Tuning a minibinder against a bacterial TIR domain protein

A tyrosine sits on an exposed strand of the target, a bacterial TIR domain-containing protein, offering a partner both an aromatic ring and a stretch of backbone to pair with. Nearby are a loop and a short helix, each carrying a phenylalanine. Here we compare variants of a 63-residue minibinder that covers this site, mainly with its first strand and first helix.

The target sequence is: MKRVFFSYSHADEDLRDQLEVQLSMLKRQGLIEAWHDRRIGAGNEIDGSIDVNMESSSIILLLVSPDFLASDYCYDREMTRAMERHKDGSAKVIPVILRPCDWHNAPFGKLMAVPKDGKPITMWPDPDSAFLEVARAVREVVGEASSPSLEYKAKASGHDELPVDPIEKPRSSNLRIKKEFSERDKDKFKVQTFEYMAKFFENSLDELERRNDGIECDFRQVDANRFTASIYQHGNAVARCTVFLGGDRFTGQGISFVHGETTESNSYNESISVAADEIEMYLTSFGMSAIFGGDEQKLSKQGAAELYWSLLIQPLQG

The starting binder is: SEIRIVLGQMTIIVDENDRTTIEAPKGYKPTERQIRKIAKKLAMITAVDEEEQVRTIKRELAK

Predicted complex (target, then binder):
């Protein structure tokens, strides 16, 4: 199960959305855990930092266009970091040529670009066929990454030999079967998510304080099911939240985010719930982002933590 | 007991009897799509189905 990051210029958002639709079958088949892009409001484009989801994804799609190549952030920061991860084997980079542009001289110009022969998606008579070629390439990469070998590093000295047994044997990469998740499985996933969020927030507050003069942060684990975070600017509280696990019948099924400090479990601004399909457990949110944003997104534990973090820091980012 | 779901200027309130009320500025008008997203969530946490929740939300916002 793999996480994918889209690196793209905002000028190409419509093409990114069309590509995501075509890749939806990979998620339904359990080959891909989630799709991520750079979070709105995280400040990465302003301060030059790399989005956490880009650092944690194993597949990085570079959505290449004239705007991508002209963007200092996309080209100088995200693409450069992606190529470092490709070279050290921690991620697989796939250049996707959206629109005609001078990409052959870029650092990724030697990689196998998609669609076929690097023909820009917008130049195909049928764009759906072009997006399908991208989906096939992603499926192939996911199949390679699903190898039972614990060593992902390419063993470049190894040539394909006649199959003796399992690693070299021709076989389908589509080995996923339908799953059912018990109530206990979902309860464990929920608790693990909350514990992940608590650590995520504590570390993020600590780092925010270290990097920013005049910012002080407090993380407080109130009990096993509740933590609070407070951010002070020049001694004045500028952001506070409470995150709590469970509660009454309305909140007891998920993890709730509330602006401000509270000891009650009868209100929230955002809620995260565990869901499952035939392939995986995942998280879904409900609140301002879900209602006023795009379509429902399946979230990982990290994606859920990032969502709640973005709600906390939003007042600091304008 | 009741739950308060605070969505910017709109607050959705669900009581022990699964009755939904909405506090919002006069004339606040979410889209049909937004109303259906809210109704879907309320149907998951109450005994009231999605279509009845849509009707209830529209009625509360029309006040």
């Amino acid at each position: 199960m793999k996480r994918v990051f889209f690196s793209y210029s905002h000028a190409d958002e419509d093409l990114r959305d069309q590509l995501e639709v075509q890749l939806s079958m990979l998620k339904r088949q359990g080959l891909i855990e989630a799709w991520h892009d750079r979070r709105i409001g995280a400040g990465n484009e302003i301060d030059g930092s790399i989005d956490v989801n880009m650092e944690s994804s194993s597949i990085i799609l570079l959505l290449v266009s004239p705007d991508f190549l002209a963007s200092d952030y996309c080209y100088d920061r995200e693409m450069t970091r992606a190529m470092e991860r490709h070279k050290d084997g921690s991620a697989k980079v796939i250049p996707v040529i959206l629109r005609p542009c001078d990409w052959h001289n870029a650092p990724f110009g030697k990689l196998m670009a998609v669609p076929k022969d690097g023909k820009p998606i917008t130049m195909w008579p049928d764009p759906d066929s072009a997006f399908l070629e991208v989906a096939r390439a992603v499926r192939e990469v996911v199949g390679e990454a699903s190898s039972p070998s614990l060593e992902y590093k390419a063993k470049a000295s190894g040539h394909d030999e006649l199959p003796v047994d399992p690693i070299e044997k021709p076989r389908s990469s589509n080995l996923r079967i339908k799953k059912e998740f018990s109530e206990r499985d979902k309860d464990k996933f929920k608790v693990q998510t909350f514990e992940y969020m608590a650590k995520f927030f504590e570390n993020s507050l600590d780092e925010l304080e270290r990097r920013n003069d005049g910012i002080e942060c407090d993380f407080r684990q109130v009990d096993a099911n509740r933590f609070t975070a407070s951010i002070y600017q020049h001694g004045n509280a500028v952001a506070r939240c409470t995150v709590f696990l469970g509660g009454d019948r309305f909140t007891g099924q998920g993890i709730s985010f509330v602006h401000g400090e509270t000891t009650e479990s009868n209100s929230y601004n955002e809620s995260i719930s565990v869901a499952a399909d035939e392939i995986e457990m995942y998280l879904t949110s409900f609140g301002m982002s879900a209602i006023f944003g795009g379509d429902e997104q399946k979230l990982s534990k990290q994606g859920a933590a990032e969502l709640y973090w973005s709600l906390l820091i939003q007042p600091l980012q304008g | 007991s009741e739950i308060r779901i605070v969505l910017g200027q709109m607050t959705i309130i669900v009581d022990e009897n699964d009755r939904t009320t909405i506090e919002a500025p006069k004339g606040y008008k979410p889209t049909e799509r937004q109303i259906r997203k809210i109704a879907k969530k309320l149907a998951m946490i109450t005994a009231v189905d999605e279509e009845e929740q849509v009707r209830t939300i529209k009625r509360e916002l029309a006040k």

All the structures are models, and every effect on binding is predicted from them rather than measured. Each round makes one or two substitutions in the current lead, the best design so far. The central tyrosine is Y268, and like it, every residue numbered above 200 belongs to the target. Those numbered up to 63 belong to the binder.

Q: The binder's R4, on the first strand, makes backbone hydrogen bonds with the target's N266, S267 and Y268. Does the R4K variant bind more tightly or more loosely than the starting design?

A: More loosely, by prediction, so arginine stays. Lysine keeps the positive charge and the same hydrogen bonds. The neighboring I3 loses its contact with S267, but nothing at position 4 itself explains the decline.

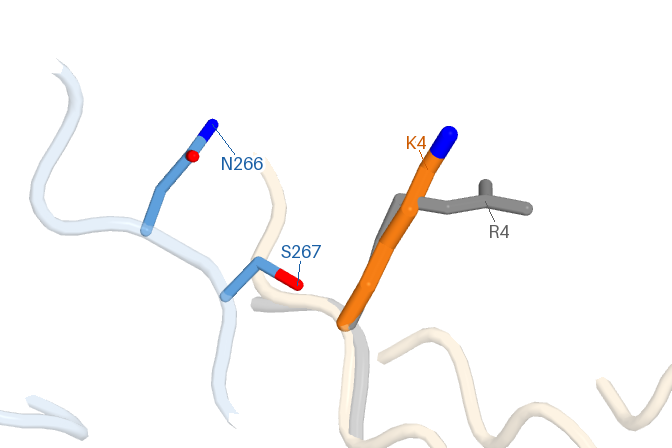
R4K beside the target's N266 and S267, with the old side chain in gray, the new one in orange and target residues in blue. Only one of the repeated predictions is pictured each time, with dashes for its possible hydrogen bonds; the text follows the consensus of the predictions, so the two can differ.

Q: K41, on the binder's first helix, rests against the target's F286. Does K41M compromise binding?

A: Yes, predicted binding suffers, and the substitution is dropped. Methionine still meets F286, and R4 picks up a contact with S267. A greasy side chain might seem a natural partner for phenylalanine, but the target also has hydroxyl groups nearby, which may suit a residue with a polar end.

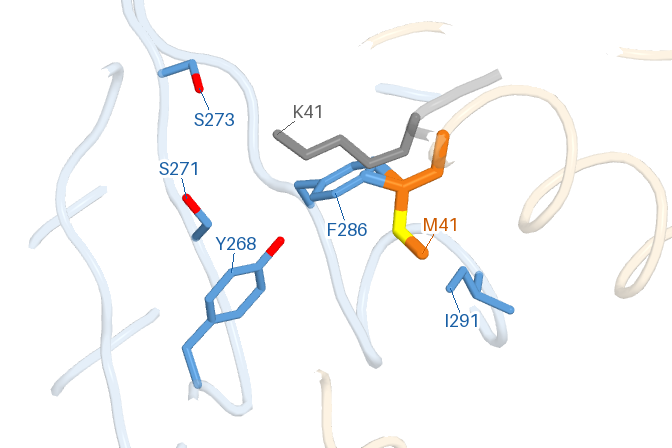
K41M among the target's Y268, S271, S273, F286 and I291.

Q: I3, on the first strand, lies against the target's F250, N266, S267 and Y268. Is I3L likely to reinforce the interaction?

A: Yes, the models favor it, and this variant becomes the current lead. Leucine concentrates its packing on the aromatic rings of F250 and Y268, while the binder's E2 gains a backbone hydrogen bond to N266. Moving the side chain's branch one carbon farther from the backbone may let it settle against those rings more comfortably.

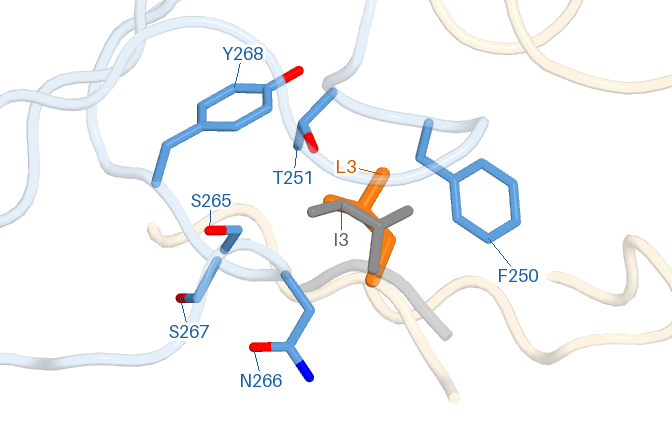
I3L with the target's F250, N266, S267 and Y268.

Q: I45, on the first helix, touches F250 in the target's loop. Does I45W improve binding?

A: No, it makes predicted binding far worse, and isoleucine is kept. Tryptophan reaches both F250 and F286, but the binder's E16 loses its backbone hydrogen bond to R249. The large ring probably crowds this region and disturbs the loop, costing more than the extra contact returns.

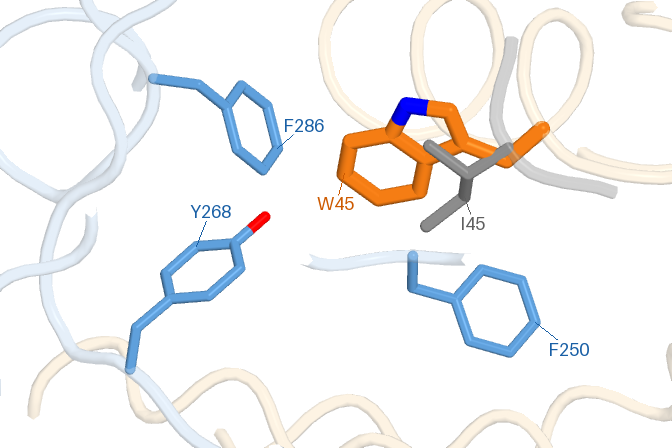
I45W with the target's F250, Y268 and F286.

Q: E2, just ahead of the first strand, has a backbone hydrogen bond to the target's N266. Which way does binding move with E2D?

A: Nowhere, as the prediction stays about flat, so the current lead keeps E2. Aspartate makes the same bond and carries the same charge. A contact made through the backbone presumably cares little about a shorter side chain.

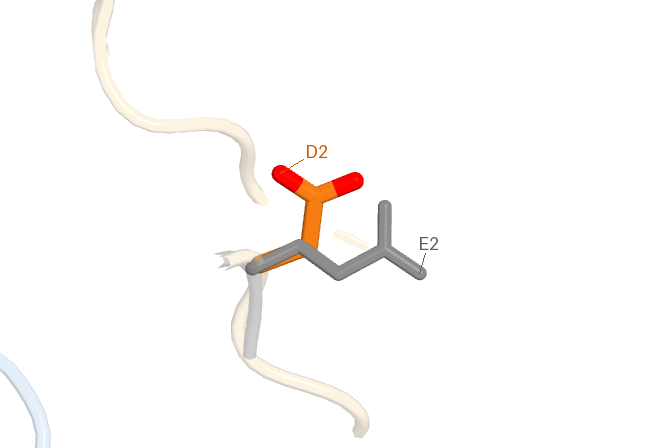
E2D, with no target residue close enough to be drawn.

Q: On the first helix, Q34 leans on the target's I291 and F292, and K41 on F286. Does a variant with both Q34V and K41N hold on more tightly or more loosely than the current lead?

A: It is predicted to hold more loosely, and neither substitution is kept. Both new residues retain the old partners, but I45 loses touch with F250. Shorter side chains may fill the space along the helix less well, although the effects of the two cannot be separated here.

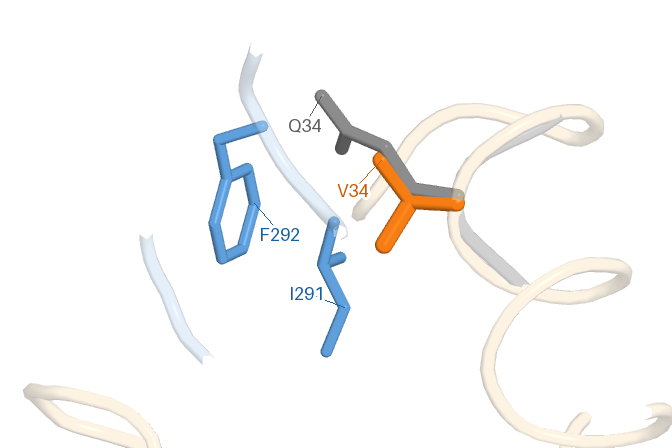
Q34V next to the target's I291 and F292.

Q: L3 sits against the target's F250 and Y268, while D15, on the second strand, only grazes R249 and F250. Do L3P and D15E together compromise binding?

A: Yes, severely in the models, so the pair is discarded. P3 touches F250 and N266 but not Y268, and E15 just brushes R249. The binder's S1 gains a backbone hydrogen bond to N266, while E2 and R4 lose theirs. Proline is the likelier cause, since its constrained backbone and missing amide hydrogen suit strands poorly, but it is not tested alone.

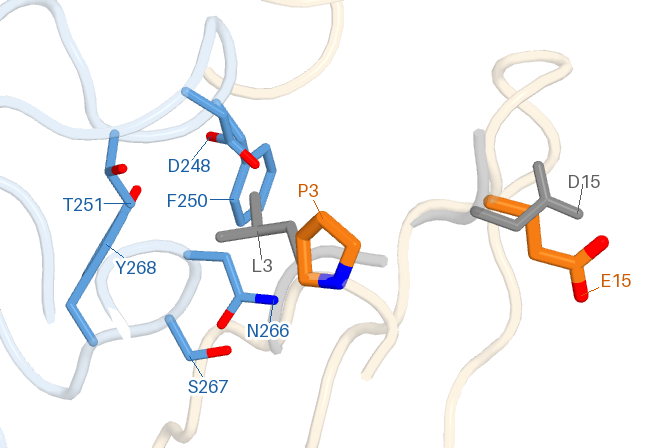
L3P and D15E, with target residues including F250, N266 and Y268.

Q: V6 pairs its backbone with the target's Y268 and also makes a backbone hydrogen bond to N269. Is V6H likely to strengthen the interaction?

A: No, the computed interaction is left much as it is, and valine stays. Histidine preserves the pairing with Y268 but loses the bond to N269. Hydrogen bonds from R4 to S267 and from K37 to G293 also disappear, so the contacts do not readily explain the even result.

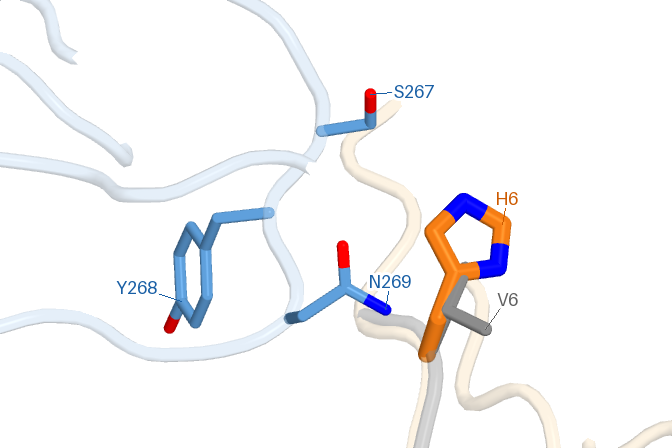
V6H across from the target's S267, Y268 and N269.

Q: Starting from that same valine, with its backbone bonds to Y268 and N269, does V6Y improve binding?

A: Yes, predicted binding improves, and Y6 joins L3 in the current lead. Tyrosine maintains the pairing with Y268 and lays its side chain over S267 and N269. That broad ring seems to cover enough of the target's strand to outweigh the loss of the hydrogen bond to N269 and of the one from R4 to S267.

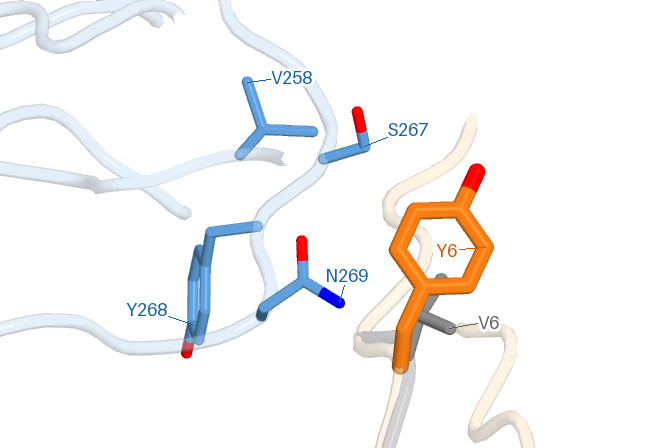
V6Y with the target's V258, S267, Y268 and N269.

Q: Y6 now covers S267 and N269 while pairing with Y268. In which direction does Y6Q take binding?

A: Downward, according to the prediction, so tyrosine remains. Glutamine keeps the backbone pairing but gives up the packing on both flanking residues. A flexible polar chain is probably a poor stand-in for a flat ring on this surface.

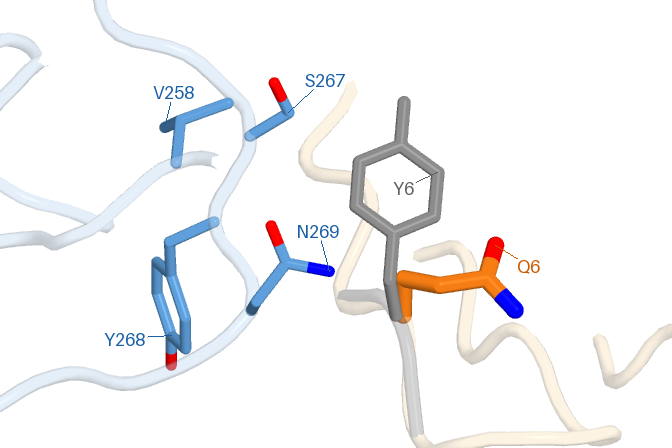
Y6Q with the target's V258, S267, Y268 and N269.

Q: P30, in the loop before the first helix, has no consistent contact with the target, and K41 rests on F286. With P30L and K41H together, is binding tighter or looser?

A: It is computed to be tighter, and both substitutions enter the current lead. L30 reaches F292, while H41 keeps the F286 contact and adds a hydrogen bond to Y268. Elsewhere, I38 gains contact with F286 and R33 bonds to the backbone of G293, though E2 loses its bond to N266 and I45 its packing on F250. Leucine plausibly extends the hydrophobic patch, and histidine offers a ring that can both pack and hydrogen bond. Either or both could account for the gain.

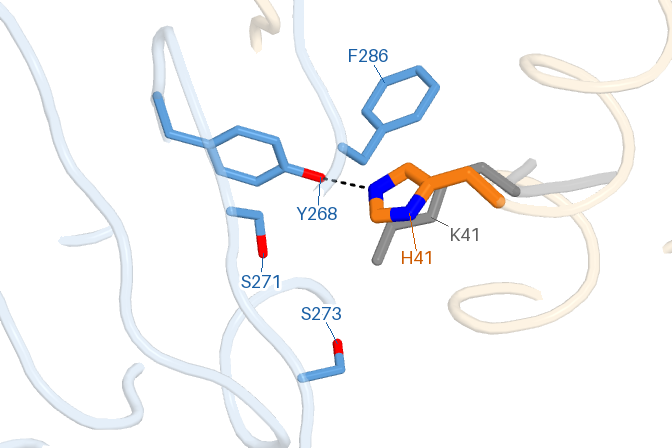
K41H among the target's Y268, S271, S273 and F286.

Q: In the current lead, L3 contacts F250, N266 and Y268, while I45 only skims R249, F250 and Y268. Are L3S and I45Y likely to reinforce the interaction?

A: No, they are expected to undermine it, and neither is carried forward. S3 hydrogen bonds to D248 and still touches F250, but leaves N266 and Y268. Y45 meets F250 and Q253. Some contacts form elsewhere, including L42 with F250, yet I5 and I38 both come away from F286 and E16 loses its bond to R249. The cause could be too little hydrophobic bulk at position 3, too much at 45, or both.

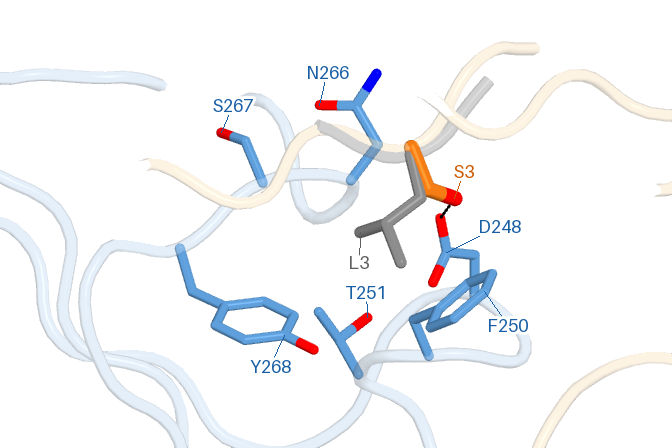
L3S with target residues including D248, F250, N266 and Y268.

Q: Y6 still lies over S267 and N269, its backbone paired with Y268. Does Y6H improve binding?

A: No, it is roughly neutral in the models, and tyrosine is retained. Histidine keeps the pairing and trades the packing for a backbone hydrogen bond to N269. That bond, absent in the V6H variant, may help explain why histidine matches tyrosine here but only matches valine in the earlier background.

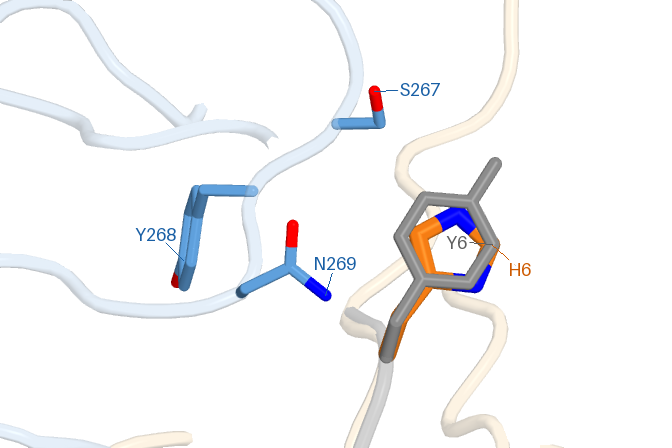
Y6H across from the target's S267, Y268 and N269.

Q: S1, at the binder's amino terminus, makes only glancing contact with D248, F250 and N266. Where does binding go with S1R?

A: Predicted binding stays about level, so serine remains. Arginine forms a salt bridge with E264 and lies against N266, and E2 regains its backbone bond to N266, while R33 loses its bond to G293. An exposed charge pair on a mobile chain end probably adds little, because water competes for both partners.

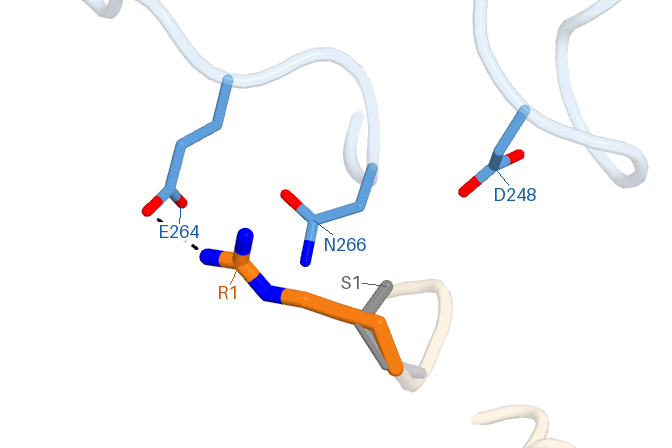
S1R near the target's D248, E264 and N266.

Q: I38, on the first helix, nestles against the target's F286 and I291. Does I38Y compromise binding?

A: Yes, it is predicted to, and isoleucine stays. Tyrosine touches F286 but no longer I291, and the losses spread: L7 parts from I291, L30 from F292 and Y6 from N269. The longer, more polar side chain may wedge apart surfaces that fit closely around isoleucine.

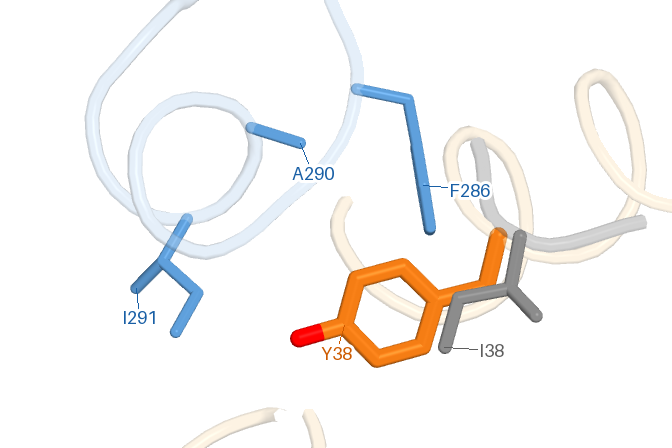
I38Y beside the target's F286, A290 and I291.

Q: R4 pairs its backbone with those of N266 and Y268. Does the R4F variant bind more tightly or more loosely than the current lead?

A: Neither, as it is expected to bind about as well, and arginine is kept. Phenylalanine makes the same backbone bonds, while E2 gains a bond to N266 and R33 loses one to G293. This position seems to work mainly through its backbone and to need no positive charge, which leaves the poorer showing of lysine unexplained.

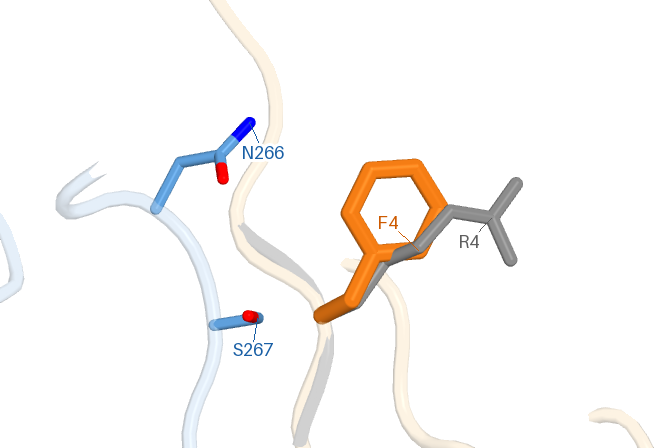
R4F near the target's N266 and S267, with the old binder laid onto the new pose.

The best design overall carries I3L, V6Y, P30L and K41H. Its predicted binding is far better than that of the starting design, and its interface is modelled with confidence.

Its sequence is: SELRIYLGQMTIIVDENDRTTIEAPKGYKLTERQIRKIAKHLAMITAVDEEEQVRTIKRELAK

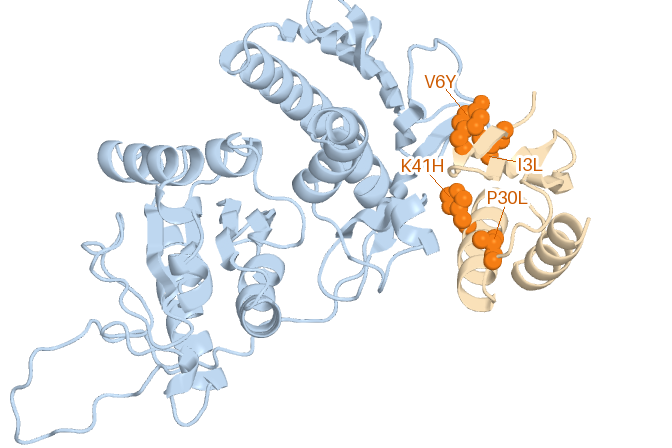
The whole final complex, with the target in pale blue, the binder in pale orange and the side chains that differ from the start as orange spheres.

For this target, the predictions favor a binder strand that pairs with N266 and Y268 through the backbones of positions 4 and 6. Hydrophobic side chains at 3, 5 and 7 then cover F250, Y268, F286 and I291, with leucine preferred over isoleucine at 3. Position 6 does best with a flat ring, either tyrosine or, in the later background, histidine.

In and around the first helix, they favor a compact hydrophobic residue at 38 against F286 and I291, along with the combination of leucine at 30 for F292 and histidine at 41 for F286 and Y268. Q34 and K37 help cover I291. At the rim, D18 and K40 form salt bridges with the target's R249 and E296, though no round tests their worth.

The models argue against large aromatics at 38 and 45, methionine at 41, glutamine at 6 and lysine at 4. Proline or serine at 3 also looks risky, as does valine at 34 with asparagine at 41, though that evidence comes only from paired substitutions. Changes at positions 1 and 2 make little predicted difference. The favored binder keeps its strand paired and fits closely around the target's aromatic rings without crowding them.